# Fitting a helical minibinder to a Flavobacterium DUF6705 protein

The site on this DUF6705 domain-containing protein from Flavobacterium posed a mixed chemical problem. Aliphatic and aromatic side chains lay among acidic ones, and much of the surface was built from loops. A binder at such a site has to cover nonpolar patches without stranding the charges and backbone groups beside them, which lose contact with water as the interface closes.

Target sequence: MKKIFILGFIILSTISCRAQTIVPVEKMGDYIDAGNGIPDNTYLKDVNNLLTKYVGTWKGNYQGKDYTLYISKTTSKYETITRDRLLIRYLITSSNGSVLENTQSIPDNSPYIISGSYFNKDLTSYALDFAGKNSQCGNLGTVFIRTKNAANTLMSLGFEPDRIMISEETCPGFKLAELTFPRNNSIMLTKQ

Starting binder, 63 residues: MSKISERRQRLFKEIKEVIEELEKFKEKKRFSAALFLRAKPILNLLGNSPEVKEYRERLKEVI

Predicted starting complex, target first:
């Protein structure tokens, strides 16, 4: 007599398959402003190609330094929340070709990758988190990128250092770091 | 309790632990960029609220 085991199997098979809710990735800023969290099983997806237009290699020059940016799009998950985001790796060389800084080889999960976060309200710029060399002395903050023409072949990069209290304990003599990206002017870059 | 509320409680636990560890690093005259960058996405997932504001202010003091 095996009738009891059939009932147990039916109960276990009622585990529901949760469907993802697709939301445009540019809504991230609205969730941040509302402060109520993001519903379970939400996928903040680049359905309008607002991230895709940045993907590729970009080159620019600022004050004698050559900047090469390698921008990729990835999908990451935090618990039940999935989101598309950009990652930026970079190479900076002096006018004589000497390598000043190079992150080309760091993995996607490196804490030092420039990692995308949100769009501004009018969706014209994308914000990414940055911490660089000597970050304890001010070389950390937010990178902002925006396309500058309809063809998406020209991009500006701006940098806003975090407004944090530099301390003598971690930054002796308050000797501010040389910034990886300039704070007062944008770098103009051309898609390769 | 809603699933959003449960995940928010886990996020608050995580941000508290990350910030406390950063504060311990500072006591030792050290800074962890890795922990600092781990805090920022968590704060964004929590969004803007009075409770999150306190953690944002503490994060400014970990260097």
């Amino acid at each position: 007599m095996k009738k009891i085991f059939i009932l147990g199997f039916i109960i276990l098979s009622t585990i529901s398959c949760r469907a993802q809710t697709i939301v445009p990735v540019e809504k991230m800023g609205d969730y941040i402003d509302a402060g109520n969290g993001i519903p379970d099983n939400t996928y903040l997806k680049d359905v309008n190609n607002l991230l895709t237009k940045y993907v590729g290699t970009w080159k620019g020059n600022y004050q004698g330094k050559d900047y090469t940016l390698y921008i990729s799009k990835t999908t990451s998950k935090y618990e039940t929340i999935t989101r598309d985001r950009l990652l930026i790796r970079y190479l900076i060389t002096s006018s004589n070709g000497s390598v000043l800084e190079n992150t080309q080889s760091i993995p996607d999960n490196s804490p030092y990758i420039i990692s995308g976060s949100y769009f501004n309200k009018d969706l014209t710029s994308y914000a990414l988190d940055f911490a660089g060399k000597n970050s304890q002395c001010g070389n950390l903050g937010t990178v902002f990128i925006r396309t500058k023409n309809a063809a998406n072949t020209l991009m500006s990069l701006g940098f806003e250092p975090d407004r944090i209290m530099i301390s003598e304990e971690t930054c002796p003599g308050f000797k501010l770091a040389e910034l990886t990206f300039p704070r007062n002017n944008s770098i103009m870059l051309t898609k390769q | 309790m809603s699933k959003i509320s449960e995940r928010r409680q886990r996020l608050f636990k995580e941000i508290k632990e990350v910030i406390e560890e950063l504060e311990k690093f500072k006591e030792k005259k050290r800074f962890s960029a890795a922990l600092f960058l781990r805090a920022k996405p968590i704060l964004n997932l929590l969004g803007n609220s009075p409770e999150v504001k306190e953690y944002r202010e503490r994060l400014k003091e970990v260097i």

Nothing was tested at the bench, so all structures and binding effects here are a model's predictions.

In the starting complex, the binder's first helix offered R7 and R10 as salt-bridge partners for target D40 and E79, while L11 and E14 met target Y78. The second helix placed L37 against target A131, N44 against target I32 and L45 against target Y78. Binder F31, F36 and I63 gathered around target L140.

Each step was built on the best design so far and compared with it. Residues belong to the binder unless identified as the target's.

## Step 1: K3M/L46F

With K3M in the N-terminal loop and L46F in helix 2, the design ranked worse and was set aside. K3 had rested against target D40, though close to the like charge of target R18. Methionine removed that possible repulsion but found no lasting partner, and F46 only grazed target G35. Elsewhere, N44 lost its hydrogen bond to target S117. The new nonpolar surface seemed to offer little in return.

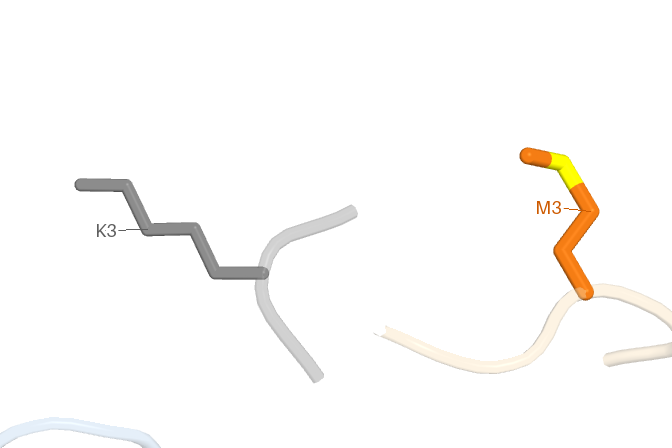
K3M is shown with the old binder laid onto the new pose, the old side chain gray and the new one orange; target residues, blue in other close-ups, are too distant to be drawn. Dashes in these pictures mark polar contacts in a single prediction; the discussion ignores those that don't recur across predictions.

## Step 2: L11A/K26Y

The helix 1 mutations L11A/K26Y greatly increased predicted affinity, and both were carried forward. Despite its small size, A11 still touched target Y78, as leucine had. K26 had only skimmed target S167 and E169, whereas tyrosine settled against target M165, whose sulfur-containing side chain is a natural partner for an aromatic ring.

Other contacts shifted too. F31 reached target I164, I42 reached target Y78, and K40 moved its salt bridge from target D162 to target D129. A better overall seating may explain the gain, but neither mutation was tested alone.

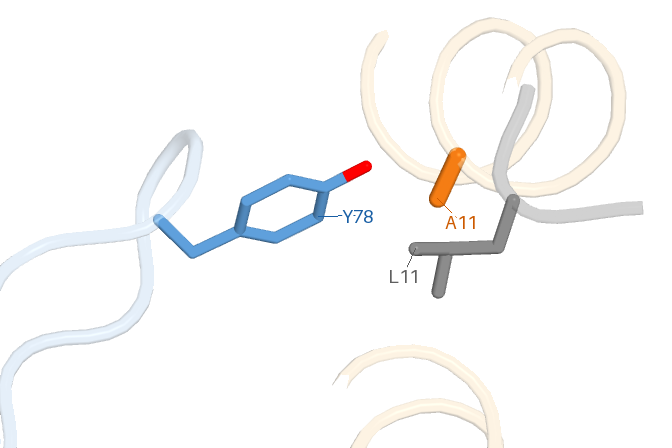
L11A is shown beside target Y78.

## Step 3: S5E/E14M

S5E in the N-terminal loop, combined with E14M in helix 1, ranked far worse. The model could no longer place the binder reliably, leaving only the old contacts to interpret. S5 had hydrogen-bonded to target D40, and E14 to target Y78. Glutamate at position 5 could have set one acid against another, while methionine was a poor substitute for a hydrogen-bonding carboxylate.

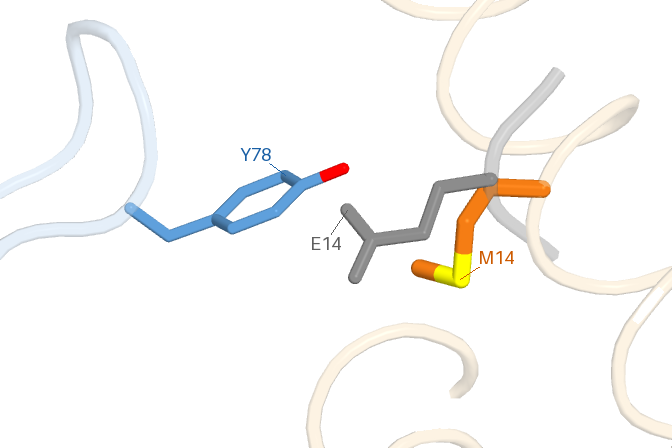
E14M appears with target Y78.

## Step 4: K40E/L45I

The helix 2 variant K40E/L45I was predicted to bind much more weakly. The salt bridge between K40 and target D129 gave way to neighboring negative charges. I45 preserved leucine's contacts with target I38 and Y78 and added target I81, so the charge reversal was the likelier cause. Farther away, Y26 and F31 lost their contacts with target M165 and I164.

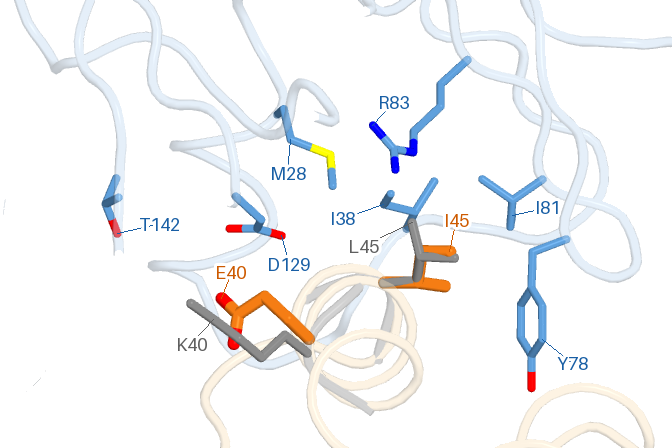
L45I and K40E are drawn with target residues including I38, Y78, I81 and D129.

## Step 5: L37E/N44H

L37E/N44H, also in helix 2, was far inferior by the score, and its binding geometry was uncertain. L37 had lain against target D129 and A131, so glutamate probably brought an unwelcome charge beside the aspartate. N44 had touched target I32 and hydrogen-bonded to target S117, an arrangement that the bulkier histidine ring may not have reproduced.

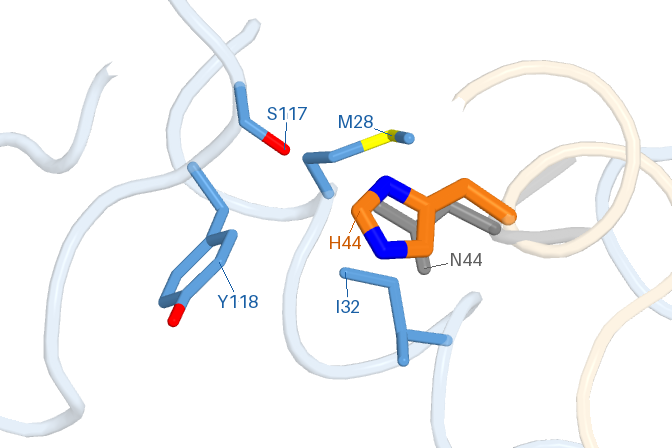
N44H is shown near target M28, I32, S117 and Y118, with the variant laid onto the earlier design's pose.

## Step 6: E14Q/K28F

Predicted affinity decreased sharply with E14Q/K28F in helix 1. Yet Q14 still lay against target Y78 and hydrogen-bonded to it. K28 had made only marginal contact with target E169, and F28 had no consistent partner. The contacts did not explain so large a loss.

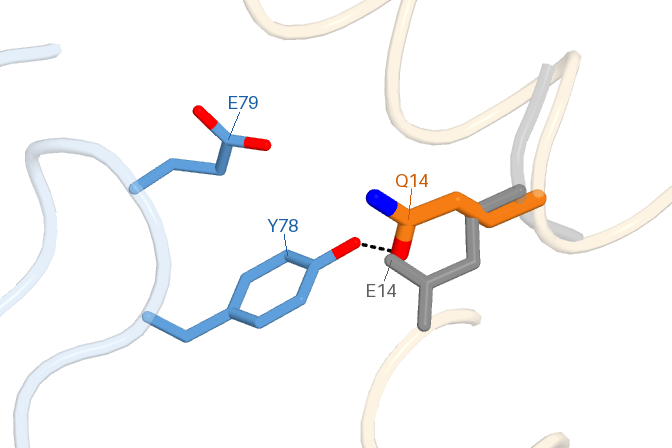
E14Q is drawn beside target Y78 and E79.

## Step 7: K29E/N48F

K29E/N48F altered the loops on either side of helix 2 and ranked far worse. N48 had touched target D33 and shared a backbone hydrogen bond with target A34. F48 lost both and leaned on target I32, suggesting that a side-chain change had displaced the backbone. Position 29 stayed peripheral, although its new negative charge may have been unfavorable near target E169.

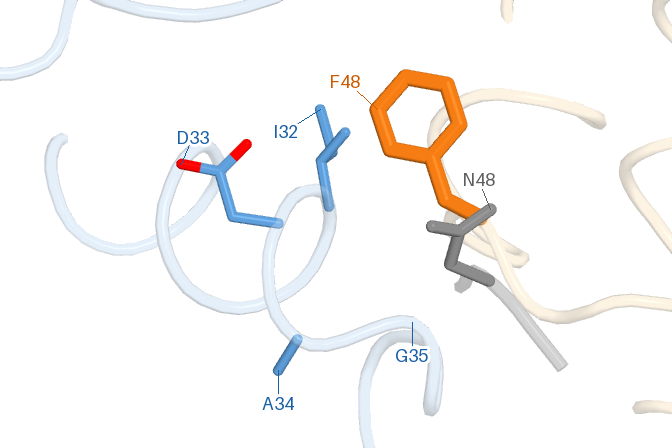
N48F appears alongside target I32, D33, A34 and G35.

## Step 8: R10Y/E14W/N44E/S49A

The combination R10Y/E14W/N44E/S49A was predicted to bind far more weakly and yielded no dependable complex. In helix 1, it replaced the salt-bridge partner of target E79 and the hydrogen-bond partner of target Y78 with large aromatics. In helix 2, it put a charge on the residue that had bonded to target S117. Loop residue S49 had bonded to target G35 through its backbone, which alanine could in principle still do. Disturbing so much polar chemistry together was a plausible cause.

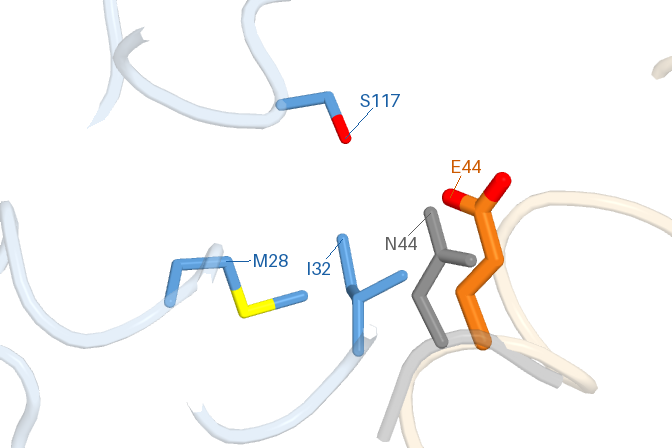
N44E is shown with target M28, I32 and S117.

## Step 9: R30H/L46T

With R30H in the loop after helix 1 and L46T in helix 2, the design was much inferior by the score, and its placement was unresolved. R30 had only brushed target T170, while the backbone of L46 had hydrogen-bonded to that of target G37. Threonine branches close to the main chain and favors helices less than leucine, so it might have disturbed that bond, but the contacts gave no firm explanation.

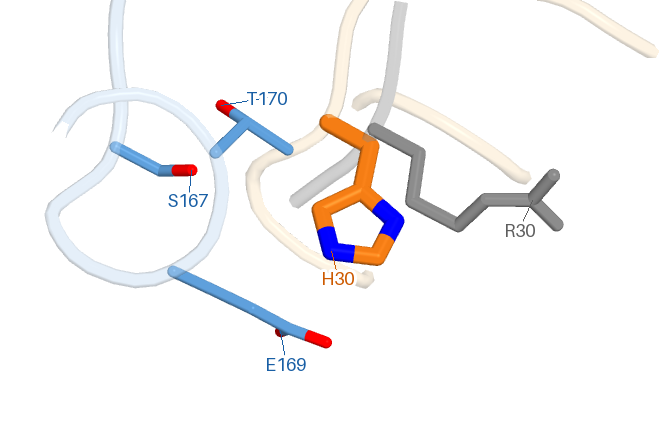
R30H is drawn near target S167, E169 and T170.

## Step 10: R7K/A11P/K40R/N48W

R7K/A11P/K40R/N48W ranked far worse, with no trustworthy arrangement on the target. In helix 1, R7 had touched target E79 and T80, and A11 target Y78. Proline lacks the backbone NH used in helical hydrogen bonds and could have distorted this stretch. Tryptophan may have upset the loop's backbone bond to target A34, while K40R preserved the charge facing target D129 but changed its reach.

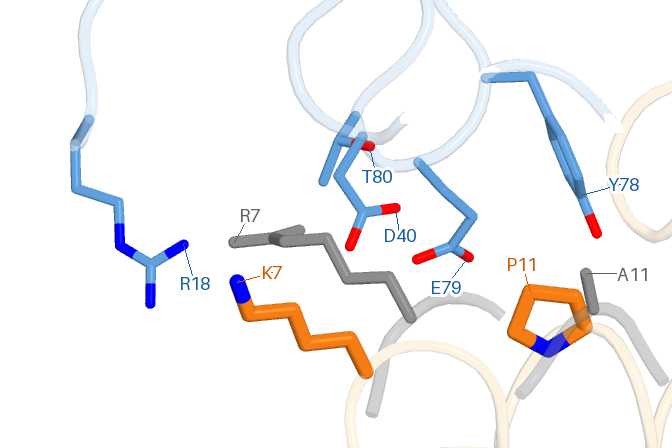
R7K and A11P appear with target R18, D40, Y78, E79 and T80.

## Step 11: E14R/Y26F/A34Q/N48Q

E14R/Y26F/A34Q/N48Q brought a large decrease in predicted affinity and left the bound structure in doubt. In helix 1, it reversed the charge beside target Y78 and removed the hydroxyl from the ring against target M165. It also enlarged the helix 2 residue touching target P111 and lengthened the loop residue beside target D33. Either crowding or altered polar interactions could have been responsible.

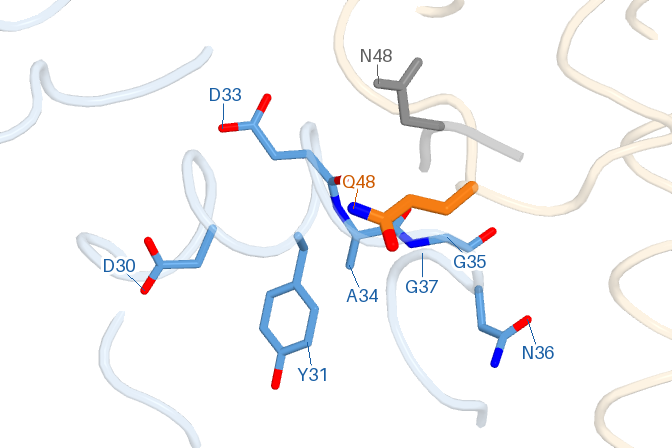
N48Q is shown near target residues including D33, A34 and G35, with the variant laid onto the earlier design's pose.

## Step 12: L45F/I63L

With L45F in helix 2 and I63L at the C-terminus, the binder was predicted to bind more tightly. It became the best design so far, retaining L11A/K26Y.

F45 kept leucine's contacts with target I38 and Y78, including the backbone hydrogen bond to the former, and extended to target M28 and R83. The broader ring plausibly filled this largely nonpolar pocket more completely. L63 stayed against target D162 and exchanged a backbone bond with target M165 for contact with target I164. Meanwhile, Y26 slipped away from target M165 and K29 reached target E169. Either mutation could have contributed to the gain.

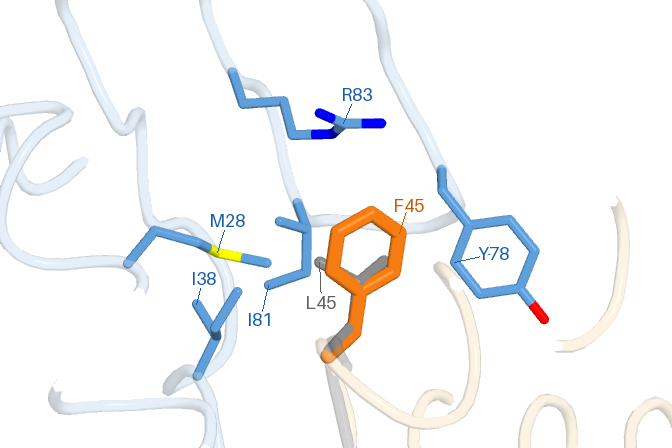
L45F is drawn among target M28, I38, Y78, I81 and R83.

## Step 13: R7A/K29G

R7A in helix 1, together with K29G in the following loop, ranked worse. R7 had formed a salt bridge with target D40, hydrogen-bonded to the backbone of target I38 and lain along target E79, T80 and I81. Alanine retained only the contact with target E79. Glycine gave up the hold of K29 on target S167 and E169. New contacts from N44 and F45 apparently did not compensate.

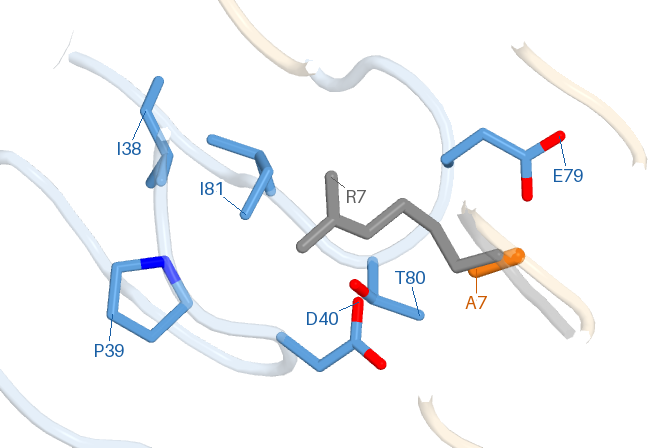
R7A appears with target I38, P39, D40, E79, T80 and I81.

## Step 14: R7I/A11I/K28Y/R30Q

R7I/A11I/K28Y/R30Q, spanning helix 1 and the next loop, was far inferior by the score. The binder adopted a different pose. Positions 7 and 11 left target D40 and Y78 for target E169. The formerly peripheral positions 28 and 30 now met the patch around target M28, with Q30 hydrogen-bonding to target S117. These attractive-looking contacts belonged to a rearranged interface, so they could not be read as additions to the old one.

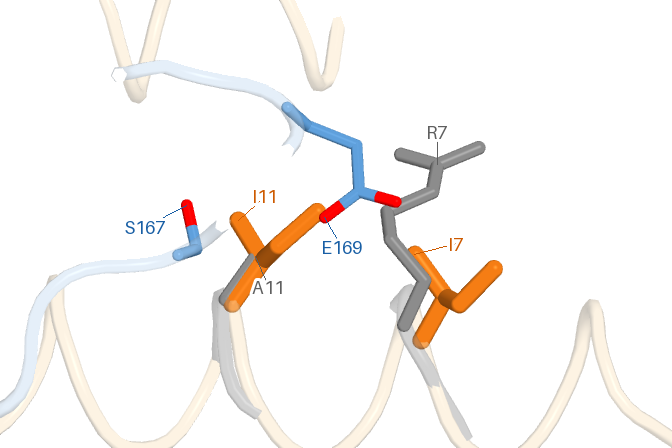
R7I and A11I are shown near target S167 and E169, with the old binder laid onto the new pose.

## Step 15: S5N/F25L/F45L/L63I

Predicted affinity decreased with S5N/F25L/F45L/L63I, which included a reversal of step 12. L45 no longer reached target M28 or R83, and I63 lost target I164 while recovering its backbone bond to target M165. This was consistent with a benefit from F45 but did not isolate it, since N5 also lost serine's hydrogen bond to target D40. Position 25 in helix 1 had no persistent target contact in either form.

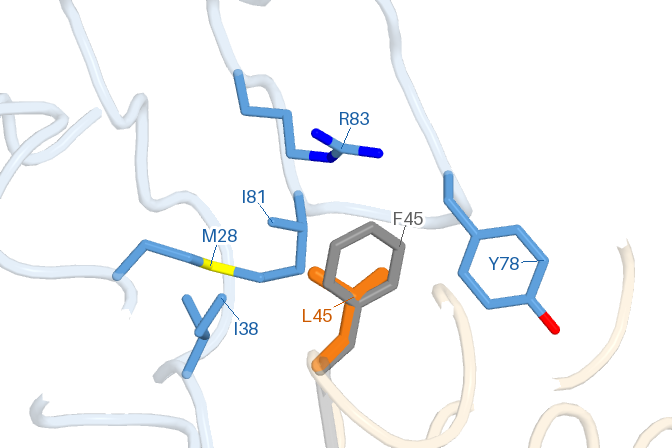
F45L is drawn among target M28, I38, Y78, I81 and R83.

## Step 16: R8H/E14D

The helix 1 pair R8H/E14D was predicted to bind much more weakly, and the model settled on no reliable complex. R8 had hydrogen-bonded to the backbone of target N36, and E14 to target Y78. Both replacements were shorter and may have fallen short of those partners, even though aspartate kept the negative charge.

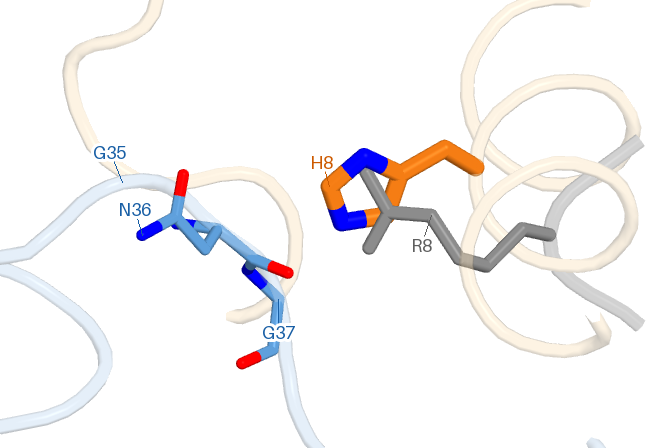
R8H appears beside target G35, N36 and G37.

## Step 17: R7A/A11M/Y26K/K29G

R7A/A11M/Y26K/K29G, in helix 1 and the following loop, ranked better and was kept. A7 surrendered arginine's salt bridge to target D40, and G29 made only glancing contact with target E169. M11, however, extended alanine's contact with target Y78 to include target E79. Y26 had by now been only faintly touching target M165, and the restored lysine had no stable partner.

Because R7A/K29G alone had ranked worse on the same parent, A11M/Y26K made the difference. The flexible methionine may have covered surface vacated by R7, although its effect was not separated from that of Y26K.

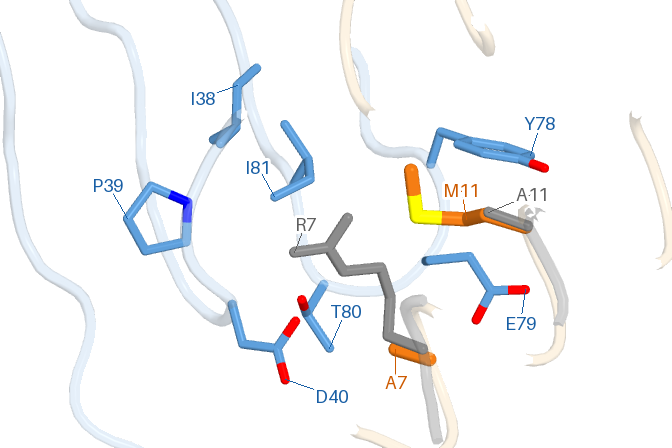
R7A and A11M are shown with target residues including D40, Y78, E79 and T80.

## The resulting design

The step 17 design was the best overall. It differed from the start by R7A/L11M/K29G/L45F/I63L, ranked far better and had a confidently predicted interface.

Final sequence: MSKISEARQRMFKEIKEVIEELEKFKEKGRFSAALFLRAKPILNFLGNSPEVKEYRERLKEVL

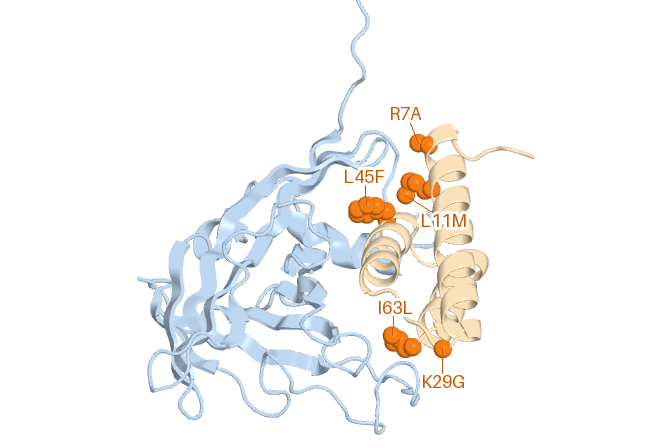
The whole final complex is shown with the target pale blue, the binder pale orange and side chains that differ from the start as orange spheres.

## What this target wants from a binder

The predictions favored nonpolar coverage around target Y78, supplied by a flexible methionine at binder position 11, isoleucine at 42 and an aromatic ring at 45 that also reached target M28, I38 and R83. Further hydrophobic contacts came from F31 and F36 on target L140, L37 on target A131, L63 on target I164 and the small A34 on target P111.

Around these, the favored designs kept positive side chains at 10 and 40, facing target E79 and D129. They also kept the hydrogen-bonding S5, R8, E14 and N44, paired respectively with target D40, N36, Y78 and S117. Every variant at 14, 40, 44 or 48 ranked far worse, although each carried other mutations. The backbones of residues 45, 46, 48 and 49 bonded to the target loop from A34 to I38, which argued for preserving that segment's shape.

The predictions suggested avoiding acids facing target D40 or D129, bulky aromatics at 48, proline within helix 1, and the trimming of long contacting side chains without compensation nearby.